Student: The target is ribosome-binding factor A from a Marinimicrobia bacterium.

Target sequence: MTYERPYKRTDRVSFQIQQILGEITTKHIDISHLGFITITRVEISPDMRHSKVFYSVINNKMPEDTINRELNKLSKAFRKYLGHEIRMKNTPEIKFYQDEDIKHEEHMLEVMKDLNTGKS

Starting minibinder: MSIVDLLEEAKEITYEIVELLDEASESSGEERKKLLEKVDELIERFKNVLEQIGEALKKEPNASIFRRFYRYPLAYTPSFKLWVEKLESQ

In silico complex, binder last:
């Protein structure tokens, strides 16, 4: 029996965008005044014209809504630098979203740990 | 060590690194260099934890569940390195 997982082009592109945007935050666009920001995930549209860029923040230096607004003011600048690095017909538009799943997933890890400890 | 324990250790190291990076950003000269050396040591420890998670996932029957949690520490590693490079250049 042969098994081969389908390889999605959008997964490769999303990972490339994630890597490049991370480099942009340190080499070209200084956002350290907002907190320790990490690009955690990129979702690209099937036509590759739009990207949702999810980020997490540790040690927020501003309210969450302010951080999101400030990042999205920079979307065109990020897109410009992204276009220099990525080889695509069209550089996708960028919109930043705070990754809300991280707190939920950390709580789920605590629950899983308590269940394992209680059962041993 | 369980995958849950390893993921929690990665989280603890993450917060320690970020606190040191924040302190380094407010310092300069030899103080900054010493702080960044501590960060480099923690990054190596962090990478070792991530390797252990990766190996444990190969044996895990519920790997898909745990891979969702794993994406955060995988994203943090290059971010730590980029911050160190930035602060070293200042």
């Amino acid at each position: 029996m042969t098994y081969e997982r389908p390889y999605k082009r959008t997964d490769r592109v999303s990972f490339q965008i994630q890597q490049i945007l991370g480099e942009i935050t340190t080499k070209h666009i200084d956002i350290s005044h907002l907190g320790f920001i990490t690009i955690t995930r990129v979702e690209i549209s099937p036509d590759m014209r739009h990207s949702k860029v999810f980020y997490s923040v540790i040690n927020n230096k501003m309210p969450e809504d302010t951080i999101n607004r400030e990042l999205n003011k920079l979307s065109k600048a990020f897109r410009k630098y992204l276009g220099h690095e990525i080889r695509m017909k069209n550089t996708p538009e960028i919109k930043f979203y705070q990754d809300e799943d991280i707190k939920h997933e950390e709580h789920m890890l605590e629950v899983m740990k308590d269940l394992n400890t209680g059962k041993s | 060590m369980s995958i849950v324990d390893l993921l929690e250790e990665a989280k603890e190291i993450t917060y320690e690194i970020v606190e040191l990076l924040d302190e380094a950003s407010e310092s300069s000269g030899e103080e900054r260099k010493k702080l960044l050396e501590k960060v480099d040591e923690l990054i190596e420890r962090f990478k070792n934890v991530l390797e252990q998670i990766g190996e444990a996932l190969k044996k895990e029957p519920n790997a898909s569940i745990f891979r969702r949690f794993y994406r955060y520490p995988l994203a943090y590693t290059p971010s730590f390195k980029l911050w160190v490079e930035k602060l070293e250049s200042q």

Tutor: All structures and outcomes here are computed, so a prediction rather than an assay decides how each design fares.

Student: What does F69L do in the binder's third helix?

Tutor: It is predicted to be beneficial, and this design becomes the baseline. Phe69 lies against the target's Glu105, Met108, Leu109 and Met112, while leucine keeps only Glu105 and Leu109. Elsewhere, binder Ser79 gains contact with target Phe36, and binder Arg71 loses its salt bridge to Asp99. The smaller side chain may let the helix settle better, though the contacts alone don't explain the gain.

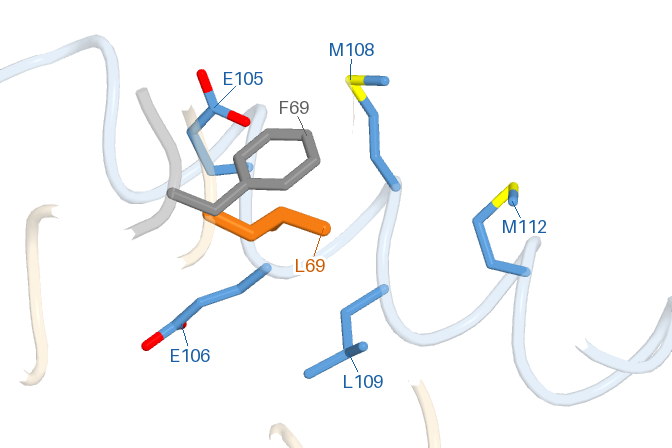
F69L beside target Glu105, Met108, Leu109 and Met112, with the old side chain gray, the new one orange and target residues blue. Each close-up shows one of several predicted models, with close polar atoms joined by dashes; the text follows the consensus of the predictions, so the two can differ.

Student: And F66P, in the same helix?

Tutor: Predicted affinity falls sharply. Phe66 rests on the target's Met112, but proline makes no lasting contact, and binder Tyr72 loses its hydrogen bond to Asp99. Proline lacks a backbone NH, so it may disturb the helix as well as remove hydrophobic packing.

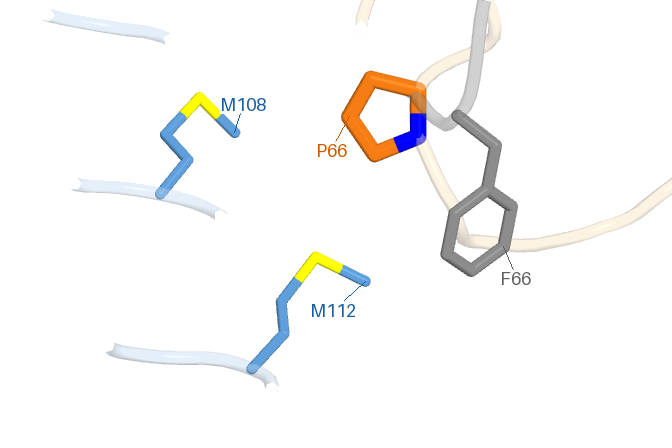
F66P near target Met108 and Met112, with the old binder overlaid on the new pose.

Student: What if F66P comes with I65T, A75I and E85K?

Tutor: That design ranks worse than the baseline. Thr65 now meets target Met112, Pro66 touches Met108 and Met112, and Ile75 packs against Thr40 and Ile102, while position 85 stays out of contact. However, binder Tyr72 trades Thr40 and Asp99 for Glu106. The new packing may come at the cost of displacing that tyrosine, but no single substitution can be blamed.

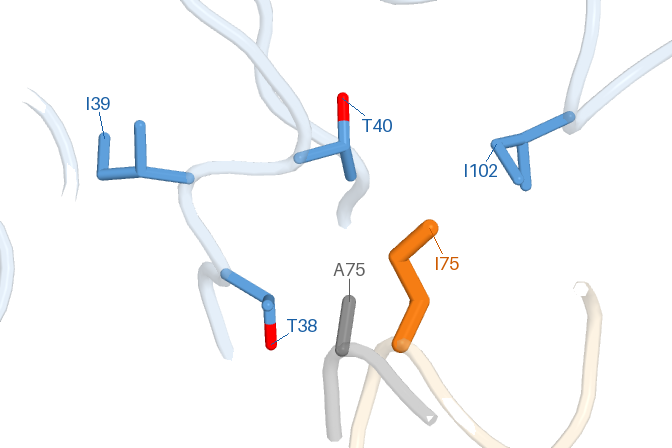
A75I with target Thr38, Ile39, Thr40 and Ile102.

Student: How about S2N, I3L, F66G and Y72F together?

Tutor: The set is computed to be unfavorable. Positions 2 and 3 don't engage the target in either form, and Gly66 gives up Met112. Tyr72 hydrogen-bonds to the target's Asp99 and the backbone of Ile102, whereas phenylalanine only packs against Ile102 and Glu106. Either loss could matter, and new contacts, including a salt bridge from binder Lys11 to Glu110, apparently don't compensate.

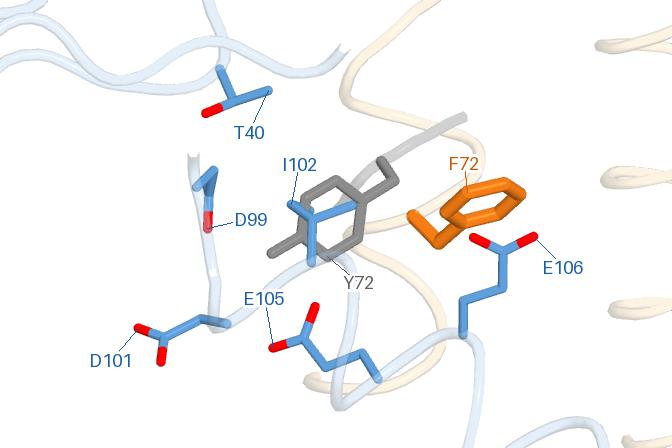
Y72F among target Thr40, Asp99, Asp101, Ile102, Glu105 and Glu106.

Student: What happens with Y76F, further along the third helix?

Tutor: It is predicted to be strongly deleterious. Both rings pack against the target's Thr38 and Ile58, but only tyrosine can hydrogen-bond to Ser56. Since the other contacts hold, the hydroxyl looks like an important anchor on the target's strands.

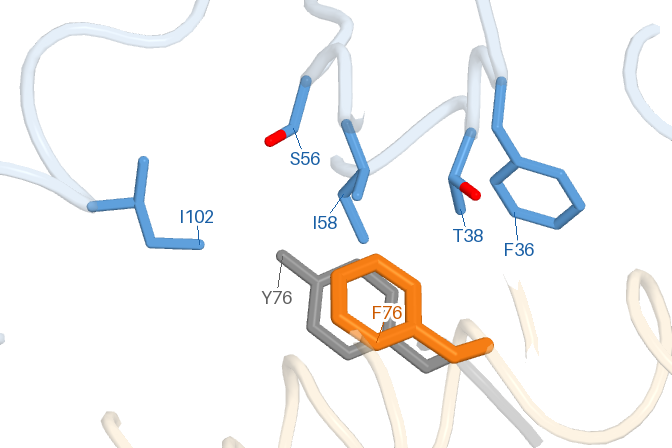
Y76F with target Phe36, Thr38, Ser56, Ile58 and Ile102.

Student: Suppose we combine L7R, R68I, R71V and L82I.

Tutor: Predicted affinity falls. Arg7, in the first helix, keeps target Leu109 and gains a salt bridge to Glu105, while Ile68 loses the bridge that Arg68 makes to that same glutamate. Val71 removes a positive charge near target Arg41 but contacts nothing. Leu82 covers Gly22, Glu23 and Thr26 on a target helix, and isoleucine reaches only Gly22. That thinner packing may contribute, though the effects can't be separated.

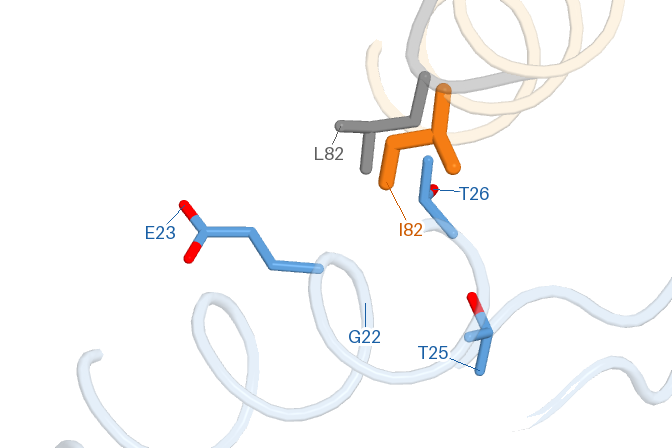
L82I against target Gly22, Glu23, Thr25 and Thr26.

Student: What about E60D, in a binder loop?

Tutor: It is predicted to be neutral, so the baseline stays. Neither side chain holds on to the target, and the substitution preserves the charge.

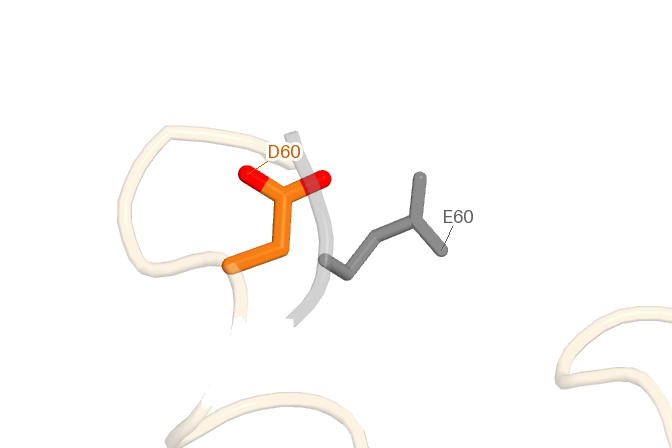
E60D, with the old binder overlaid on the new pose and no target residue near enough to draw.

Student: How do V18Q, I65M, L82A and K86I fare as a group?

Tutor: They rank worse. Val18, in the first helix, touches target Phe36, Ile58 and Asn59, but glutamine keeps only Ile58. Ala82 retains just Thr26, and Ile86 loses both that threonine and the lysine's salt bridge to Asp30. Binder Ser79 and Phe80 also leave Phe36. Met65 packs more closely on Met108, yet the combined losses seem to outweigh such gains.

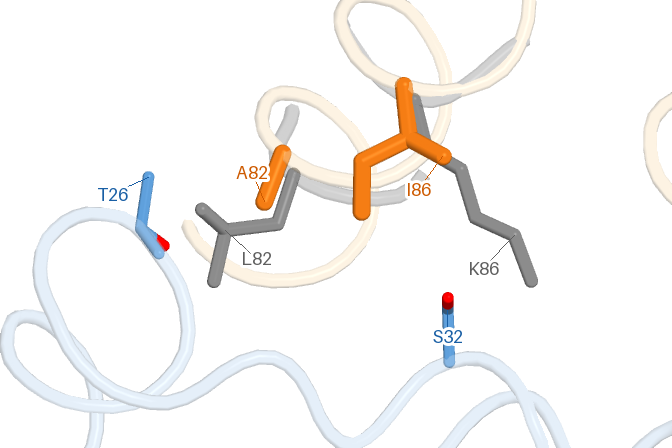
L82A and K86I near target Thr26 and Ser32, with the old binder overlaid on the new pose.

Student: And Y72F by itself?

Tutor: It is predicted to be deleterious. The hydrogen bonds to target Asp99 and the Ile102 backbone disappear again, and the ring leaves Thr40 and Glu105 for Glu106, staying on Ile102. Binder Tyr15 gains a hydrogen bond to Glu106, but the Tyr72 hydroxyl seems more valuable, perhaps because it holds its ring in place.

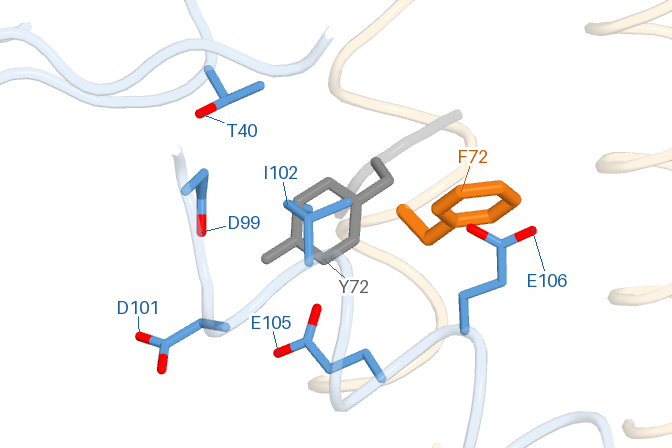
Y72F alone, with target Thr40, Asp99, Asp101, Ile102, Glu105 and Glu106.

Student: What does V18N do?

Tutor: The design ranks far worse. Asparagine keeps target Ile58 but loses Phe36 and Asn59, and binder Ser79 and Phe80 come off Phe36 too. As with glutamine, a polar amide seems a poor partner for the hydrophobic patch formed by Phe36 and Ile58.

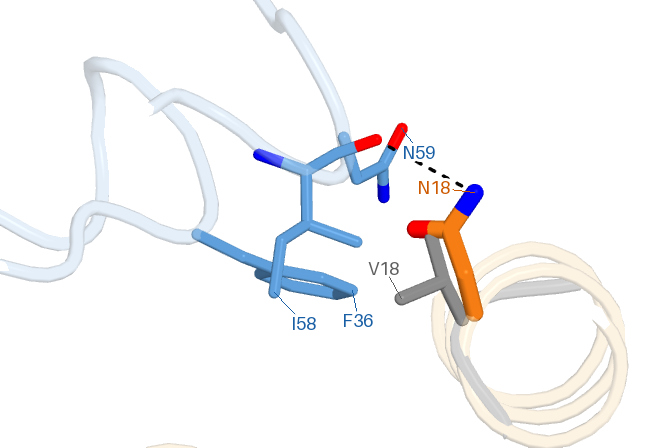
V18N near target Phe36, Ile58 and Asn59, with the old binder overlaid on the new pose.

Student: Could L69K suit the site next to the target's Glu105?

Tutor: It is computed to be unfavorable. Lysine touches Glu105 without forming a salt bridge and swaps Leu109 for Met108. Binder Arg68 loses its own bridge to Glu105, and Tyr72 loses Thr40 and its hydrogen bond to Asp99. Of the residues tried here, leucine seems the best fit for this partly hydrophobic surface.

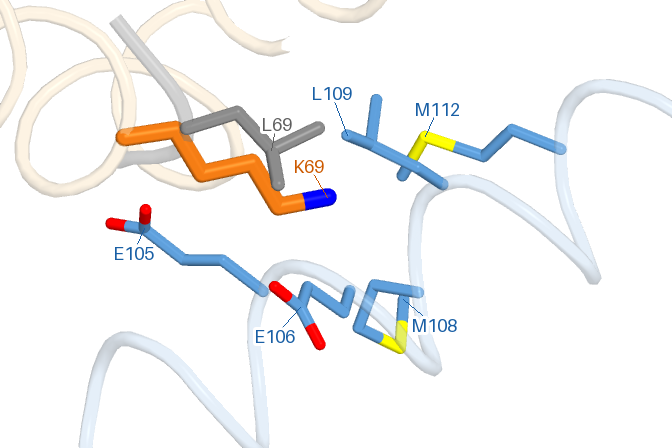
L69K with target Glu105, Glu106, Met108, Leu109 and Met112.

Student: What comes of E8D, E51D, S79R and W83E?

Tutor: Predicted affinity rises, and all four carry forward as the new baseline. Glu8 only grazes the target, whereas Asp8 forms a salt bridge to Lys113. Position 51, in the second helix, stays out of contact. Arg79 keeps the packing on target Phe36 and Thr38, replacing serine's hydrogen bond to Thr38 with one to the Ile37 backbone. Glu83 keeps Phe36 but loses tryptophan's contact with Ser32. Elsewhere, binder Tyr15 bonds to Glu106 and Leu69 leaves Leu109. The new polar links are plausible contributors, but the credit belongs to the set.

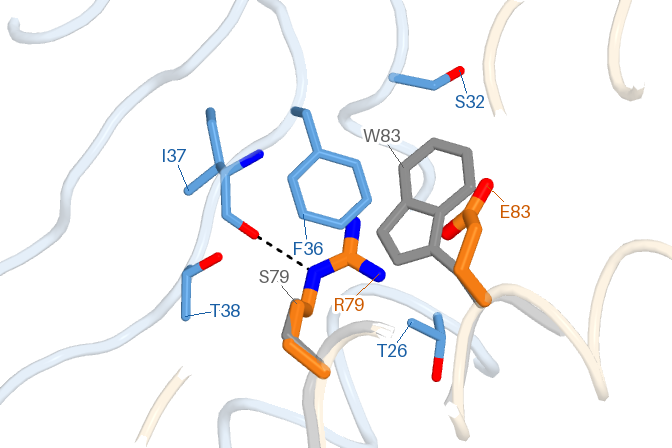
S79R and W83E with target Thr26, Ser32, Phe36, Ile37 and Thr38.

Student: What about P78W in the third helix?

Tutor: It ranks worse than the new baseline. Pro78 has no stable target contact, and tryptophan reaches Gln19. Binder Arg68 also gains a salt bridge to Asp101, but Tyr72 loses packing on Asp99 and Glu105, and Tyr15 loses its bond to Glu106. The bulky ring may shift the binder at the expense of better contacts.

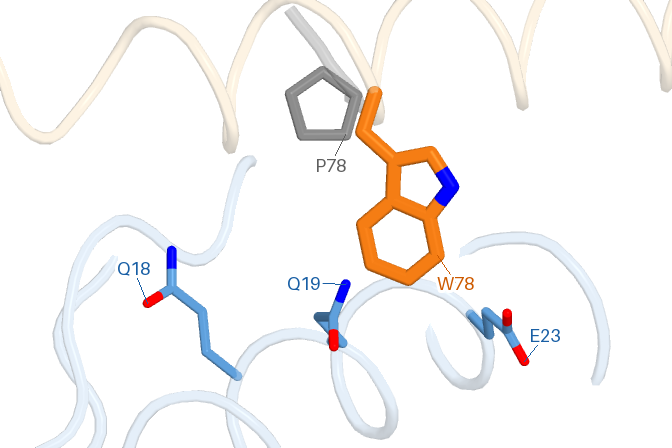
P78W near target Gln18, Gln19 and Glu23.

Student: And R79A?

Tutor: Predicted affinity drops steeply. Alanine still touches target Phe36, but loses Thr38 and the hydrogen bond to the Ile37 backbone. Binder Leu21 also leaves Phe36, and Tyr15 no longer bonds to Glu106. Arginine's length and donor groups appear to matter here, although this compares it with alanine and not with the original serine.

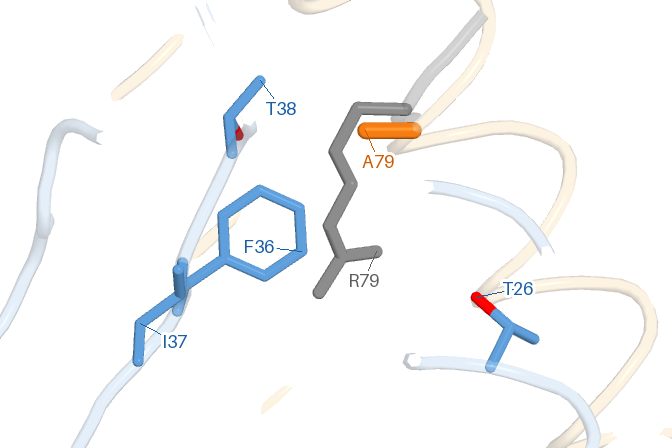
R79A with target Thr26, Phe36, Ile37 and Thr38.

Student: How does V18D fare?

Tutor: It is computed to be highly unfavorable. Aspartate keeps valine's contacts with target Phe36 and Ile58 and even adds a hydrogen bond to Asn59, while binder Val4 loses Met112 and Tyr15 its bond to Glu106. Pressing a charge against hydrophobic residues probably costs more than the new bond returns. Like the amides, it suggests this position needs a nonpolar side chain.

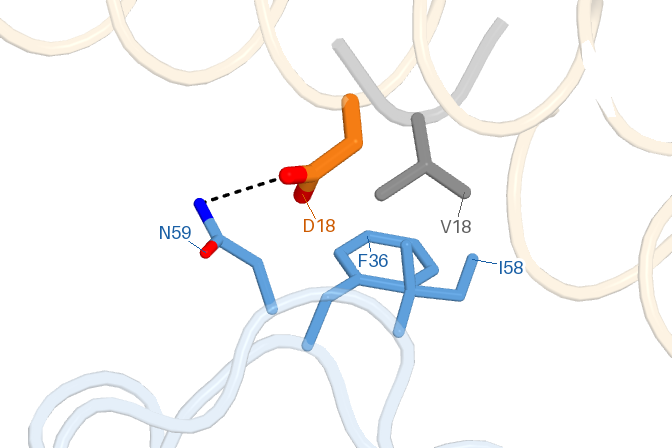
V18D with target Phe36, Ile58 and Asn59.

Student: What about K86T, near the end of the third helix?

Tutor: The design ranks much worse. Lys86 forms a salt bridge with Asp30 in a target loop, while threonine, short and uncharged, only brushes Thr26. Nothing else changes in the contacts, which points to that charge pair.

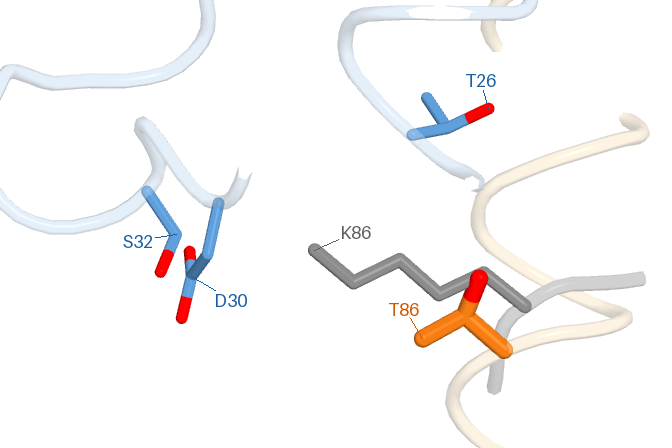
K86T near target Thr26, Asp30 and Ser32.

Student: And L21H, in the first helix?

Tutor: It is predicted to be deleterious. Both residues pack against target Phe36. Binder Glu83 gains a hydrogen bond to Thr26, while Tyr15 loses its bond to Glu106 and Tyr72 its contact with Glu105. The local contacts don't explain the drop, though the more polar histidine may suit Phe36 less well.

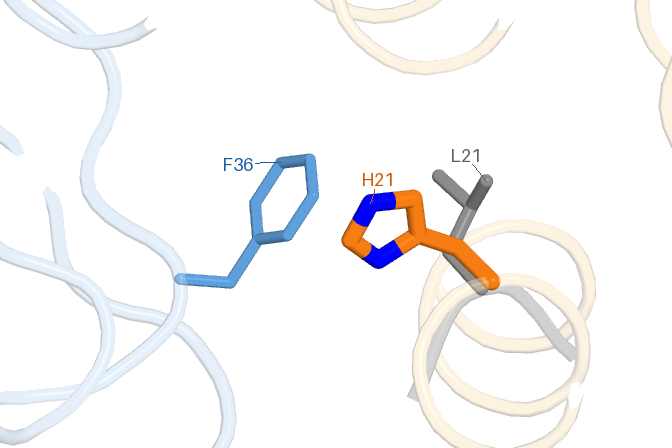
L21H beside target Phe36.

Student: Which design is best overall?

Tutor: The one carrying F69L together with E8D, E51D, S79R and W83E. It ranks far better than the start, and its interface is predicted with confidence.

Final sequence: MSIVDLLDEAKEITYEIVELLDEASESSGEERKKLLEKVDELIERFKNVLDQIGEALKKEPNASIFRRLYRYPLAYTPRFKLEVEKLESQ

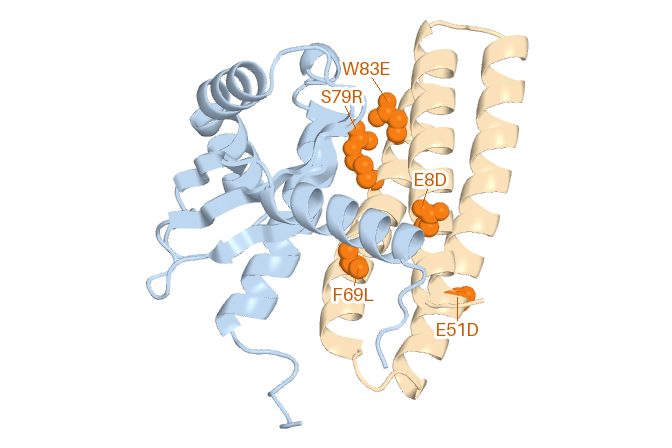
The final complex, with the target pale blue, the binder pale orange and side chains that differ from the start as orange spheres.

Student: So what does this target want from a binder?

Tutor: The predictions favor nonpolar packing secured by well-placed polar groups. The target's Phe36 and Ile58 are best met by hydrophobic side chains, especially binder Val18 and also Leu21. Along the target helix bearing Glu105 and Met112, leucine is preferred at binder position 69 and phenylalanine at 66.

The favored polar anchors are binder Tyr76 to target Ser56, Tyr72 to Asp99 and the Ile102 backbone, Arg79 to the Ile37 backbone, and Lys86 to Asp30. Binder Asp8 and Leu82 also make useful-looking contacts, but the evidence for them comes only from combined substitutions.

The predictions argue against polar residues at binder positions 18 and 21, proline at 66, lysine at 69, tryptophan at 78, removing either anchoring tyrosine's hydroxyl, and short side chains at 79 or 86. Extra contacts tend not to pay when those anchors are loosened.